Exploring a nanobody against UPF0102 protein AA931_03390

The target is UPF0102 protein AA931_03390, from Bacillota: MSKGAYYEEAACQYLTARGLVLLERNYRTQGGEIDLVMRDGATLVFVEVKFRSTLTYGHPLEAVSPVKQRRLKRTALFYLAQTNCCYDAVRFDVLGITKMGQTMKFLWVKGAFE

The starting binder is a nanobody, numbered sequentially along its chain: EVQLVESGGGLVQAGESLRLSCAASGSISSFMAIGWYRQPPGKQREGVAAITAIDLTNYAESVKGRFAISKANAKNTVYLQMNSLRPEDTAVYYCKVTKTNGYYWGQGTQVTVSS

A model of the two together, with the target as the first chain:
């Protein structure tokens, strides 16, 4: 299992334990990719998974750049047009994962950008 | 806050056409999606058609080939052209805007199709 696939699986397990329902992994278009597509009730949630070897004190995990935000939003628009899911809203979340010895620390930022 | 005002509803005969309009108080080019929903008498609200910010469209199977959604960004307006109307298309039609972290509904416009 690749390191990225390992952390994406951990992210999926963490989020599903907290009430999100997985809809799709690694949704891909020519212009971008979304790590996890999930549902939180009537809200469609697009999750960017980030792995770091260390956690910077007082600083949330690395923010998603404006370029990446635009790419994620465009990719999400393709998902919206291609699915038959009933949603009230969409949300973009970031899940940061830091490995600390044998444990993982998670930082979940709901609605990280608009 | 975004306000949505639907218009164009009314009473028509089966086989006729109507065009619904949804005027938004803000720029529609900044929204994720805009769509039309309908609530038939005694039934739950259901999706009819949607258009995304990049002009990709989606339709319910029951209206494909008869209804067409479009938008005019300069007028901040979304349209639903409804052709070959049937009595089962009778419903209150609602416009909905989907945004990041939010959504807005219009007040609805009645469409009644008599046989």
């Amino acid at each position: 299992m690749s390191k990225g696939a390992y952390y994406e699986e951990a992210a999926c397990q963490y989020l599903t334990a907290r009430g999100l329902v997985l809809l799709e992994r690694n949704y891909r278009t020519q212009g971008g990719e979304i790590d996890l597509v999930m549902r939180d009730g009537a809200t469609l949630v697009f999750v960017e998974v980030k792995f770091r070897s260390t956690l910077t004190y007082g600083h949330p995990l690395e923010a998603v750049s404006p370029v990446k935000q635009r790419r994620l939003k465009r990719t999400a628009l393709f998902y919206l047009a291609q699915t038959n899911c009933c949603y009230d809203a969409v949300r973009f979340d970031v899940l940061g994962i830091t490995k600390m010895g044998q444990t993982m620390k998670f930082l979940w930022v709901k609605g990280a950008f608009e | 806050e975004v306000q949505l005002v639907e218009s164009g509803g009314g009473l028509v005969q089966a086989g006729e056409s109507l065009r619904l309009s949804c005027a938004a108080s803000g720029s529609i080019s900044s929204f994720m999606a805009i769509g039309w929903y309908r609530q038939p008498p005694g039934k739950q609200r259901e999706g009819v058609a949607a258009i995304t910010a990049i002009d990709l469209t989606n339709y319910a199977e029951s209206v494909k080939g008869r209804f067409a959604i479009s938008k005019a960004n300069a007028k901040n307006t979304v349209y639903l052209q409804m052709n070959s109307l049937r009595p089962e298309d009778t419903a209150v039609y609602y416009c909905k805007v989907t945004k990041t972290n939010g959504y807005y509904w219009g007040q609805g416009t009645q469409v009644t199709v008599s046989s």

All structures and changes in binding here are computed, not measured.

Tighter or looser binding after A53Y and G102W? The binder's Ala53, in CDR2, rests on target Leu77, while Gly102, in CDR3, grazes target Asp88 and Ala89. Looser, by prediction, so the starting design remains the reference, the best so far. Tyr53 still meets Leu77, but its neighbours lose target Phe78 and Ala81, perhaps because added bulk displaces the loop.

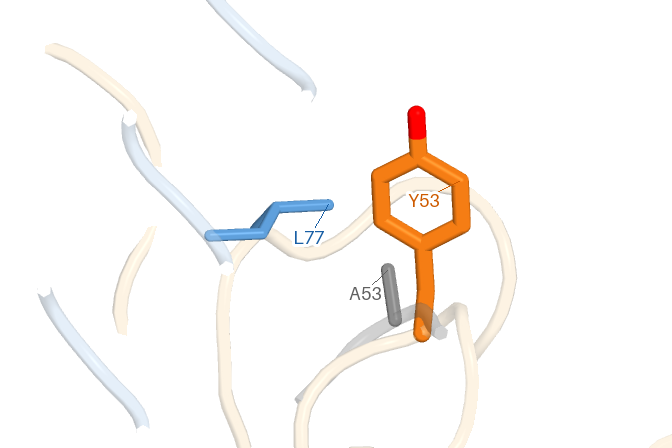
A53Y beside target Leu77, with the old side chain gray, the new one orange and the target blue. Here and below, any dashes link polar atoms that lie close in one sampled model; some don't hold up in repeat predictions, and the text doesn't count them.

Is T100S with Y103R a gain, a loss or neutral? In CDR3, Thr100 touches target Phe92 and Glu114, and Tyr103 lies against target Asp88. A large predicted loss. No reliable bound structure emerges, so contacts cannot explain it.

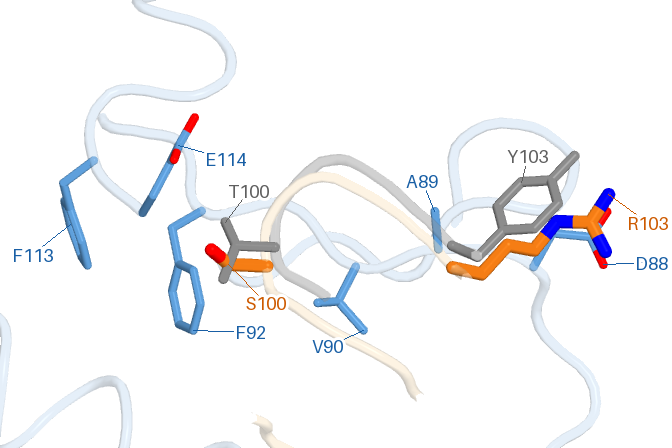
T100S and Y103R with target Asp88, Phe92 and Glu114.

In what direction, if any, would I54D, T57M and G102F move binding? In CDR2, Ile54 meets Arg74, Leu77 and Phe78 on a target helix and Thr57 brushes its Ala81; binder Gly102 skims target Asp88 and Ala89. Sharply downward, the prediction says, with no dependable placement. Putting a charge against hydrophobic side chains may contribute.

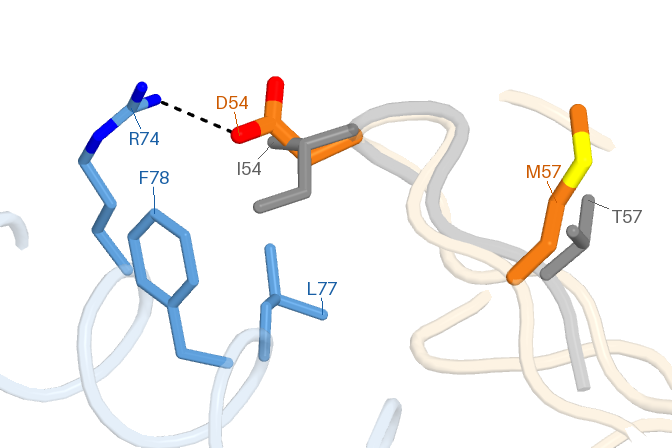
I54D and T57M with target Arg74, Leu77 and Phe78.

If the binder carried L56F, would binding get stronger? Its Leu56, in CDR2, sits against target Phe78 and Ala81. No, it is predicted to weaken. Phe56 keeps those partners, and framework Tyr37 reaches target Cys86, so the problem may be the ring's shape.

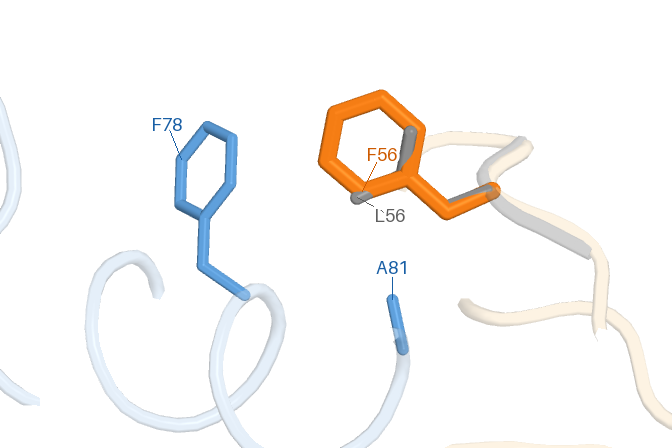
L56F with target Phe78 and Ala81.

What's the effect of F31Y and T100I? Phe31, in CDR1, has no lasting target contact, while binder Thr100 meets target Phe92 and Glu114. Positive, as computed, and this becomes the reference. Tyr31 stays unengaged, while Ile100 adds target Lys73. Extra hydrophobic surface at 100 is a plausible cause, though neither replacement is tested alone.

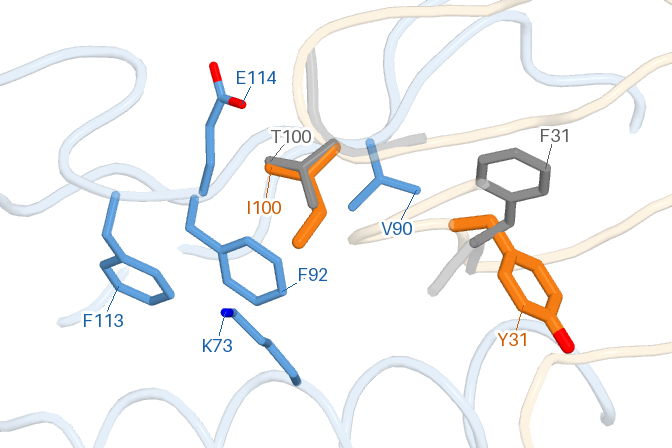
T100I and F31Y with target Lys73, Phe92 and Glu114.

Can I54L, K99R and Y103L together out-bind the reference? Binder Ile54 touches target Leu77 and Phe78; in CDR3, Lys99 shares a backbone hydrogen bond with target Val90, and Tyr103 meets target Asp88. No, the prediction falls short. Leu54, Leu103 and Tyr37 add target Arg74, Ala89 and Cys85, respectively. But the backbone bond disappears, as does binder Lys96's salt bridge to Asp88, and these losses may outweigh the gains.

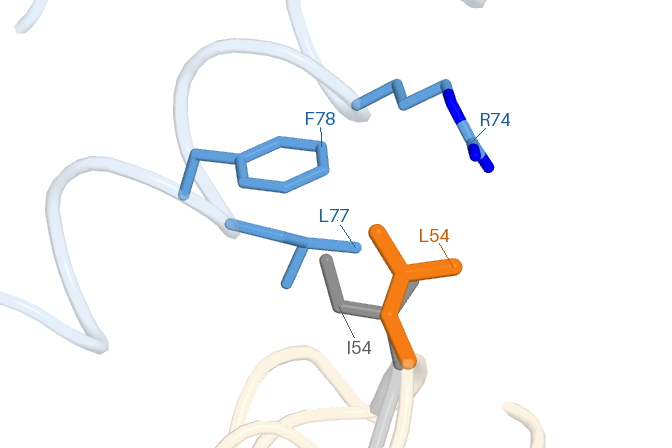
I54L with target Arg74, Leu77 and Phe78.

Tighter or looser after I100F and Y103N? Binder Ile100 nestles against target Lys73, Phe92 and Glu114, and Tyr103 against target Asp88. Far looser, by prediction. With no trustworthy structure of the complex, the cause stays open.

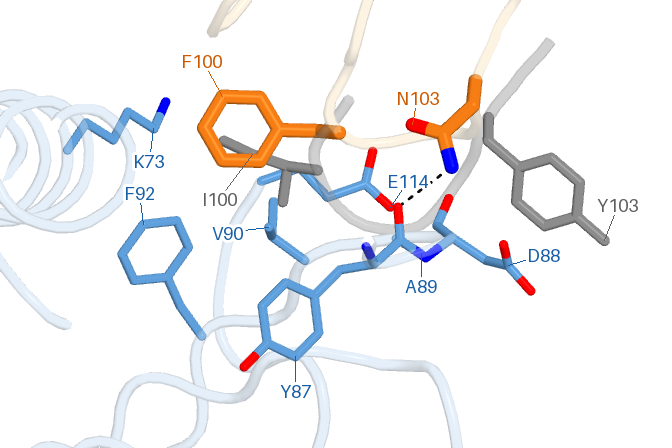
I100F and Y103N with target Lys73, Asp88, Phe92 and Glu114.

Gain, loss or neutral for G102A? Binder Gly102 only brushes target Asp88 and Ala89. A predicted gain, and the new reference. Ala102 itself hardly reaches Ala89, but binder Thr98 now hydrogen-bonds to Asp88's backbone, while Lys99 loses its bond to target Val90. Alanine is less flexible than glycine and may settle the loop differently.

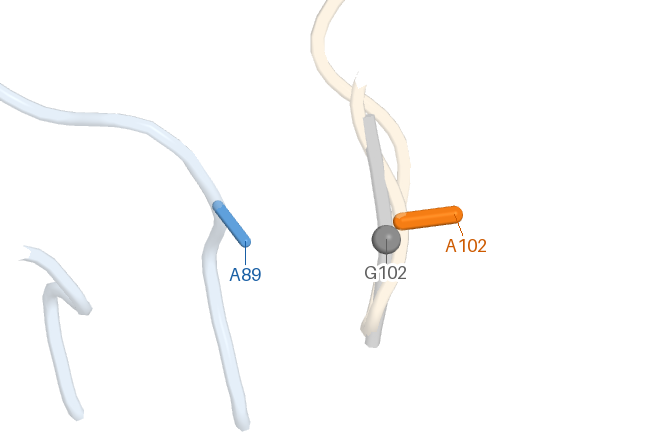
G102A with target Ala89.

Which way, if any, would N58L, T98I and Y103N move binding? Asn58, in CDR2, hydrogen-bonds to the target backbone at Leu80 and Thr83. Binder Thr98 and Tyr103 both contact target Asp88 and Ala89. Steeply downward, as modelled. Leu58 touches target Ala81, Ile98 touches target Val90, and Asn103 bonds to Asp88's backbone. Losing Asn58's hydrogen bonds or Tyr103's ring could be responsible.

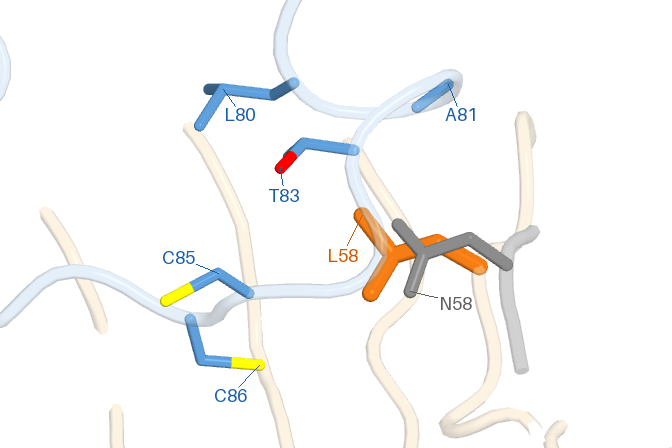
N58L with target Leu80, Ala81 and Thr83.

Would T52N, K99R and Y103F strengthen binding? Thr52, in CDR2, lies on target Leu80 and Ala81, binder Lys99 grazes target Ala89 and Val90, and Tyr103 covers target Asp88 and Ala89. No, predicted binding stays about the same, and the reference stands. Asn52 bonds to target Leu77's backbone and CDR3 gains hydrogen bonds, but binder Asn58 loses its own, so the changes may cancel.

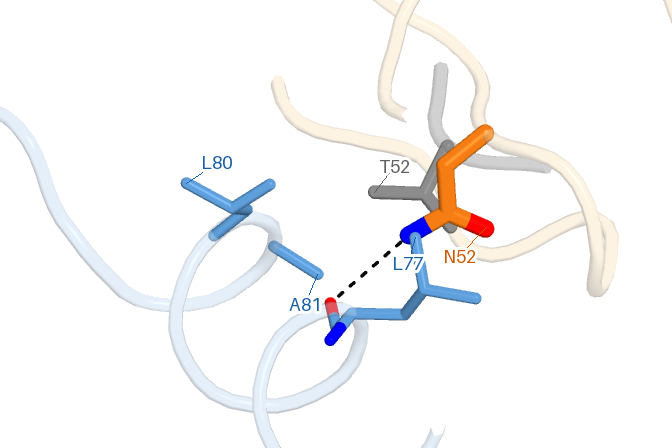
T52N with target Leu77, Leu80 and Ala81.

What's the effect of Y103F alone, where the binder's tyrosine covers target Asp88 and Ala89? Neutral, by prediction, so Tyr103 stays. Phenylalanine keeps the same partners, suggesting that the hydroxyl adds little.

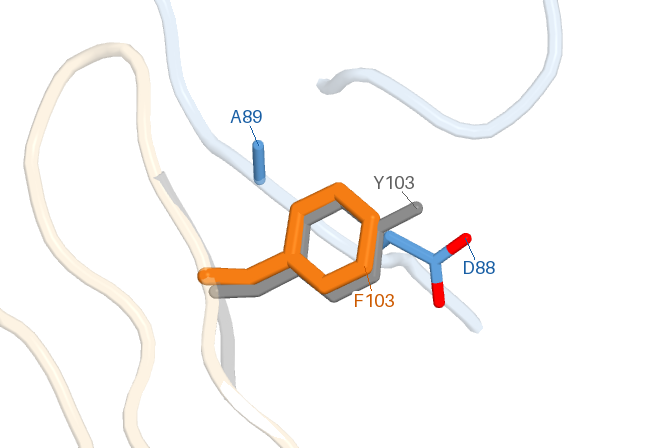
Y103F with target Asp88 and Ala89.

Can T98I, K99G and A102R out-bind the reference? Binder Thr98 bonds to target Asp88's backbone and rests on Ala89. Binder Lys99 and Ala102 skim that alanine, and Lys99 also grazes target Val90. Yes, the prediction says, and all three carry forward. Ile98 fits against target Cys85, Asp88 and Ala89, Gly99 restores the backbone bond to Val90, and Arg102 forms a salt bridge with target Glu114. Packing, backbone freedom and charge pairing could each help, but this round cannot separate them.

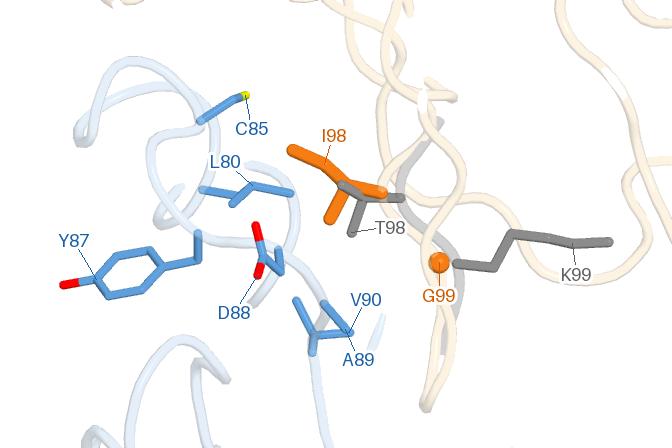
T98I and K99G with target Cys85, Asp88, Ala89 and Val90.

Tighter or looser after L56Y and R102P? Binder Leu56 touches target Phe78 and Ala81, and Arg102 pairs with target Glu114. Much looser, as computed, with no convincing bound arrangement. Proline cannot make the salt bridge and may distort CDR3, while tyrosine may fit poorly at 56, as phenylalanine seems to.

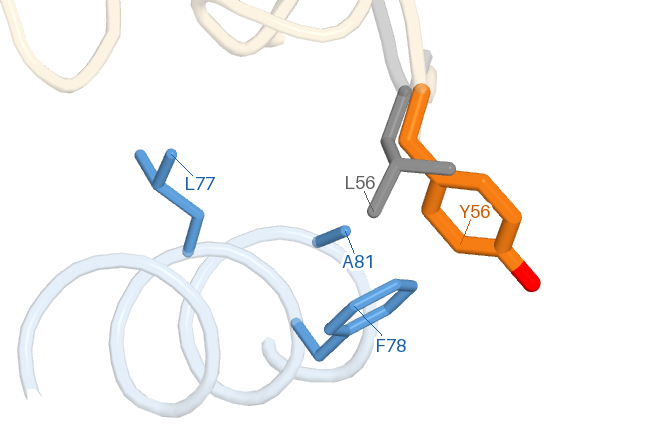
L56Y with target Leu77, Phe78 and Ala81.

Is K96Y a gain, a loss or neutral? Lys96, in CDR3, makes a salt bridge with target Asp88 and a hydrogen bond to target Tyr87's backbone. A predicted loss. Tyr96 finds no stable partner, and the binder's contacts with target Cys85 slip too. Lysine's charged tip probably anchors this region.

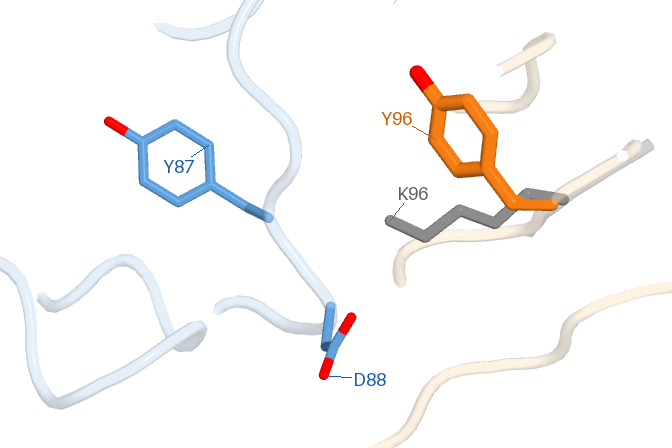
K96Y with target Tyr87 and Asp88.

In what direction, if any, would K96L and R102L move binding? These binder residues pair with target Asp88 and Glu114, respectively. Downward, by prediction. Leu96 still touches Asp88, and Leu102 merely grazes target Asp88 and Ala89. The missing salt bridges are the likely cost.

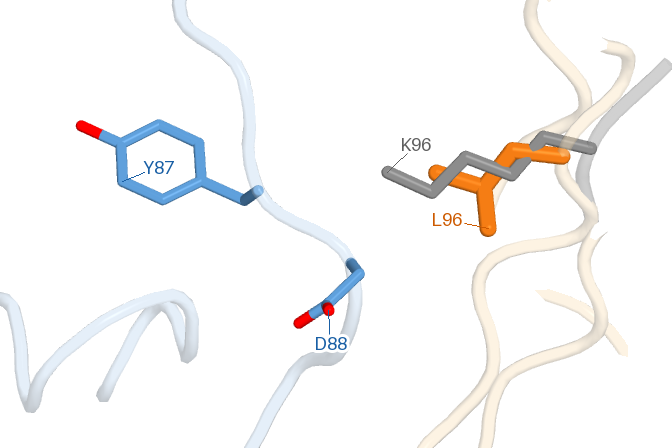
K96L with target Tyr87 and Asp88.

If the binder carried N58D and Y103R, would binding get stronger? Its Asn58 now bonds to target Ala81's backbone and touches target Asn84, while Tyr103 rests on target Asp88. No, it is expected to weaken greatly. Asp58 bonds to Asn84's backbone instead, and Arg103 bonds to target Thr43 and touches Asp88 without a salt bridge. These contacts do not explain so large a drop.

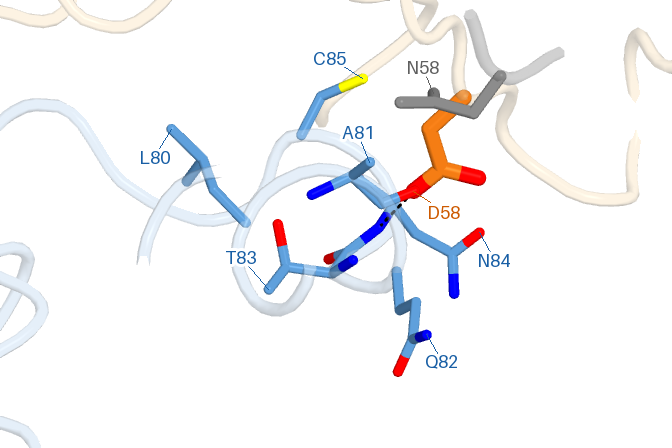
N58D with target Ala81 and Asn84.

What's the effect of L56H, where the binder's leucine meets target Phe78 and Ala81? Negative, as modelled. His56 keeps those partners, but binder Asn58 loses its bond to Ala81. Again, a flat ring may suit this spot less than a branched aliphatic chain.

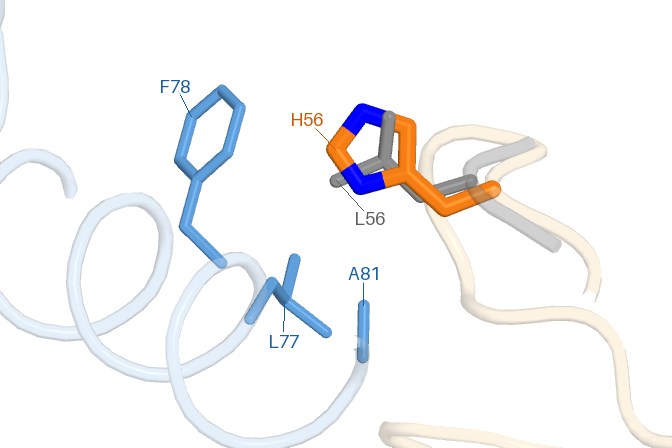
L56H with target Leu77, Phe78 and Ala81.

Can G99K with N101G out-bind the reference? In CDR3, Gly99 and Asn101 both bond backbone to backbone with target Val90, and Asn101 also hydrogen-bonds to target Glu114. No, it is predicted to fall far short. Gly101 keeps its backbone bond but loses Glu114, and Lys99 scarcely reaches Val90. Earlier references tolerate Lys99, which casts suspicion on N101G without isolating it.

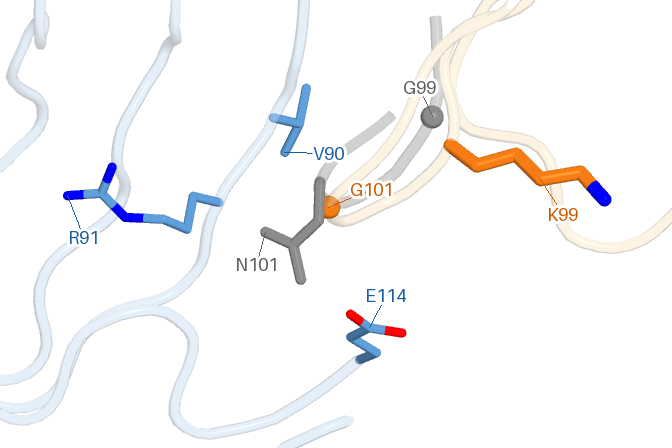
N101G and G99K with target Val90, Arg91 and Glu114.

The best design carries F31Y, T98I, K99G, T100I and G102R, and is predicted to bind far better than the start, with a confidently modelled interface: EVQLVESGGGLVQAGESLRLSCAASGSISSYMAIGWYRQPPGKQREGVAAITAIDLTNYAESVKGRFAISKANAKNTVYLQMNSLRPEDTAVYYCKVIGINRYYWGQGTQVTVSS

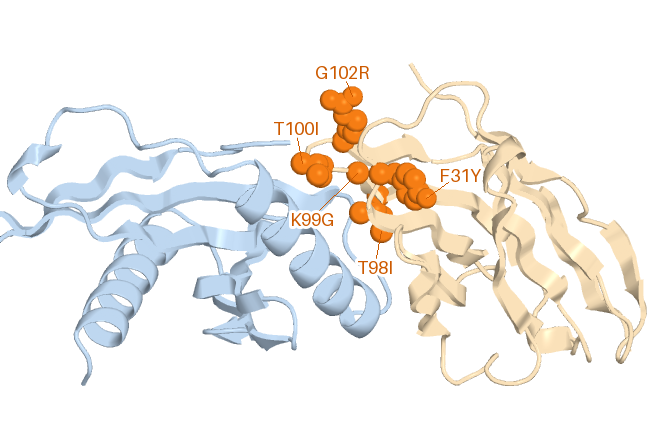
The final complex, with the target pale blue, the binder pale orange and side chains that differ from the start as orange spheres.

Against the target helix at Leu77, Phe78 and Ala81, the predictions favor a mostly nonpolar surface made of binder Met32, Thr52, Ala53, Ile54 and Leu56, with Asn58 hydrogen-bonding alongside. Rings at 56 fare poorly. So do combinations that put tyrosine at 53, put aspartate at 54 or replace Asn58, though individual blame there is uncertain.

In CDR3, the predictions favor positive side chains at 96 and 102, facing target Asp88 and Glu114, and isoleucines at 98 and 100, against target Ala89 and Phe92. Binder Gly99 and Asn101 pair with the target strand at Val90, and either tyrosine or phenylalanine serves at 103. They argue against removing Lys96's charge and, on the weaker evidence of combined replacements, against serine or phenylalanine at 100, glycine at 101, proline at 102 and losing the ring at 103.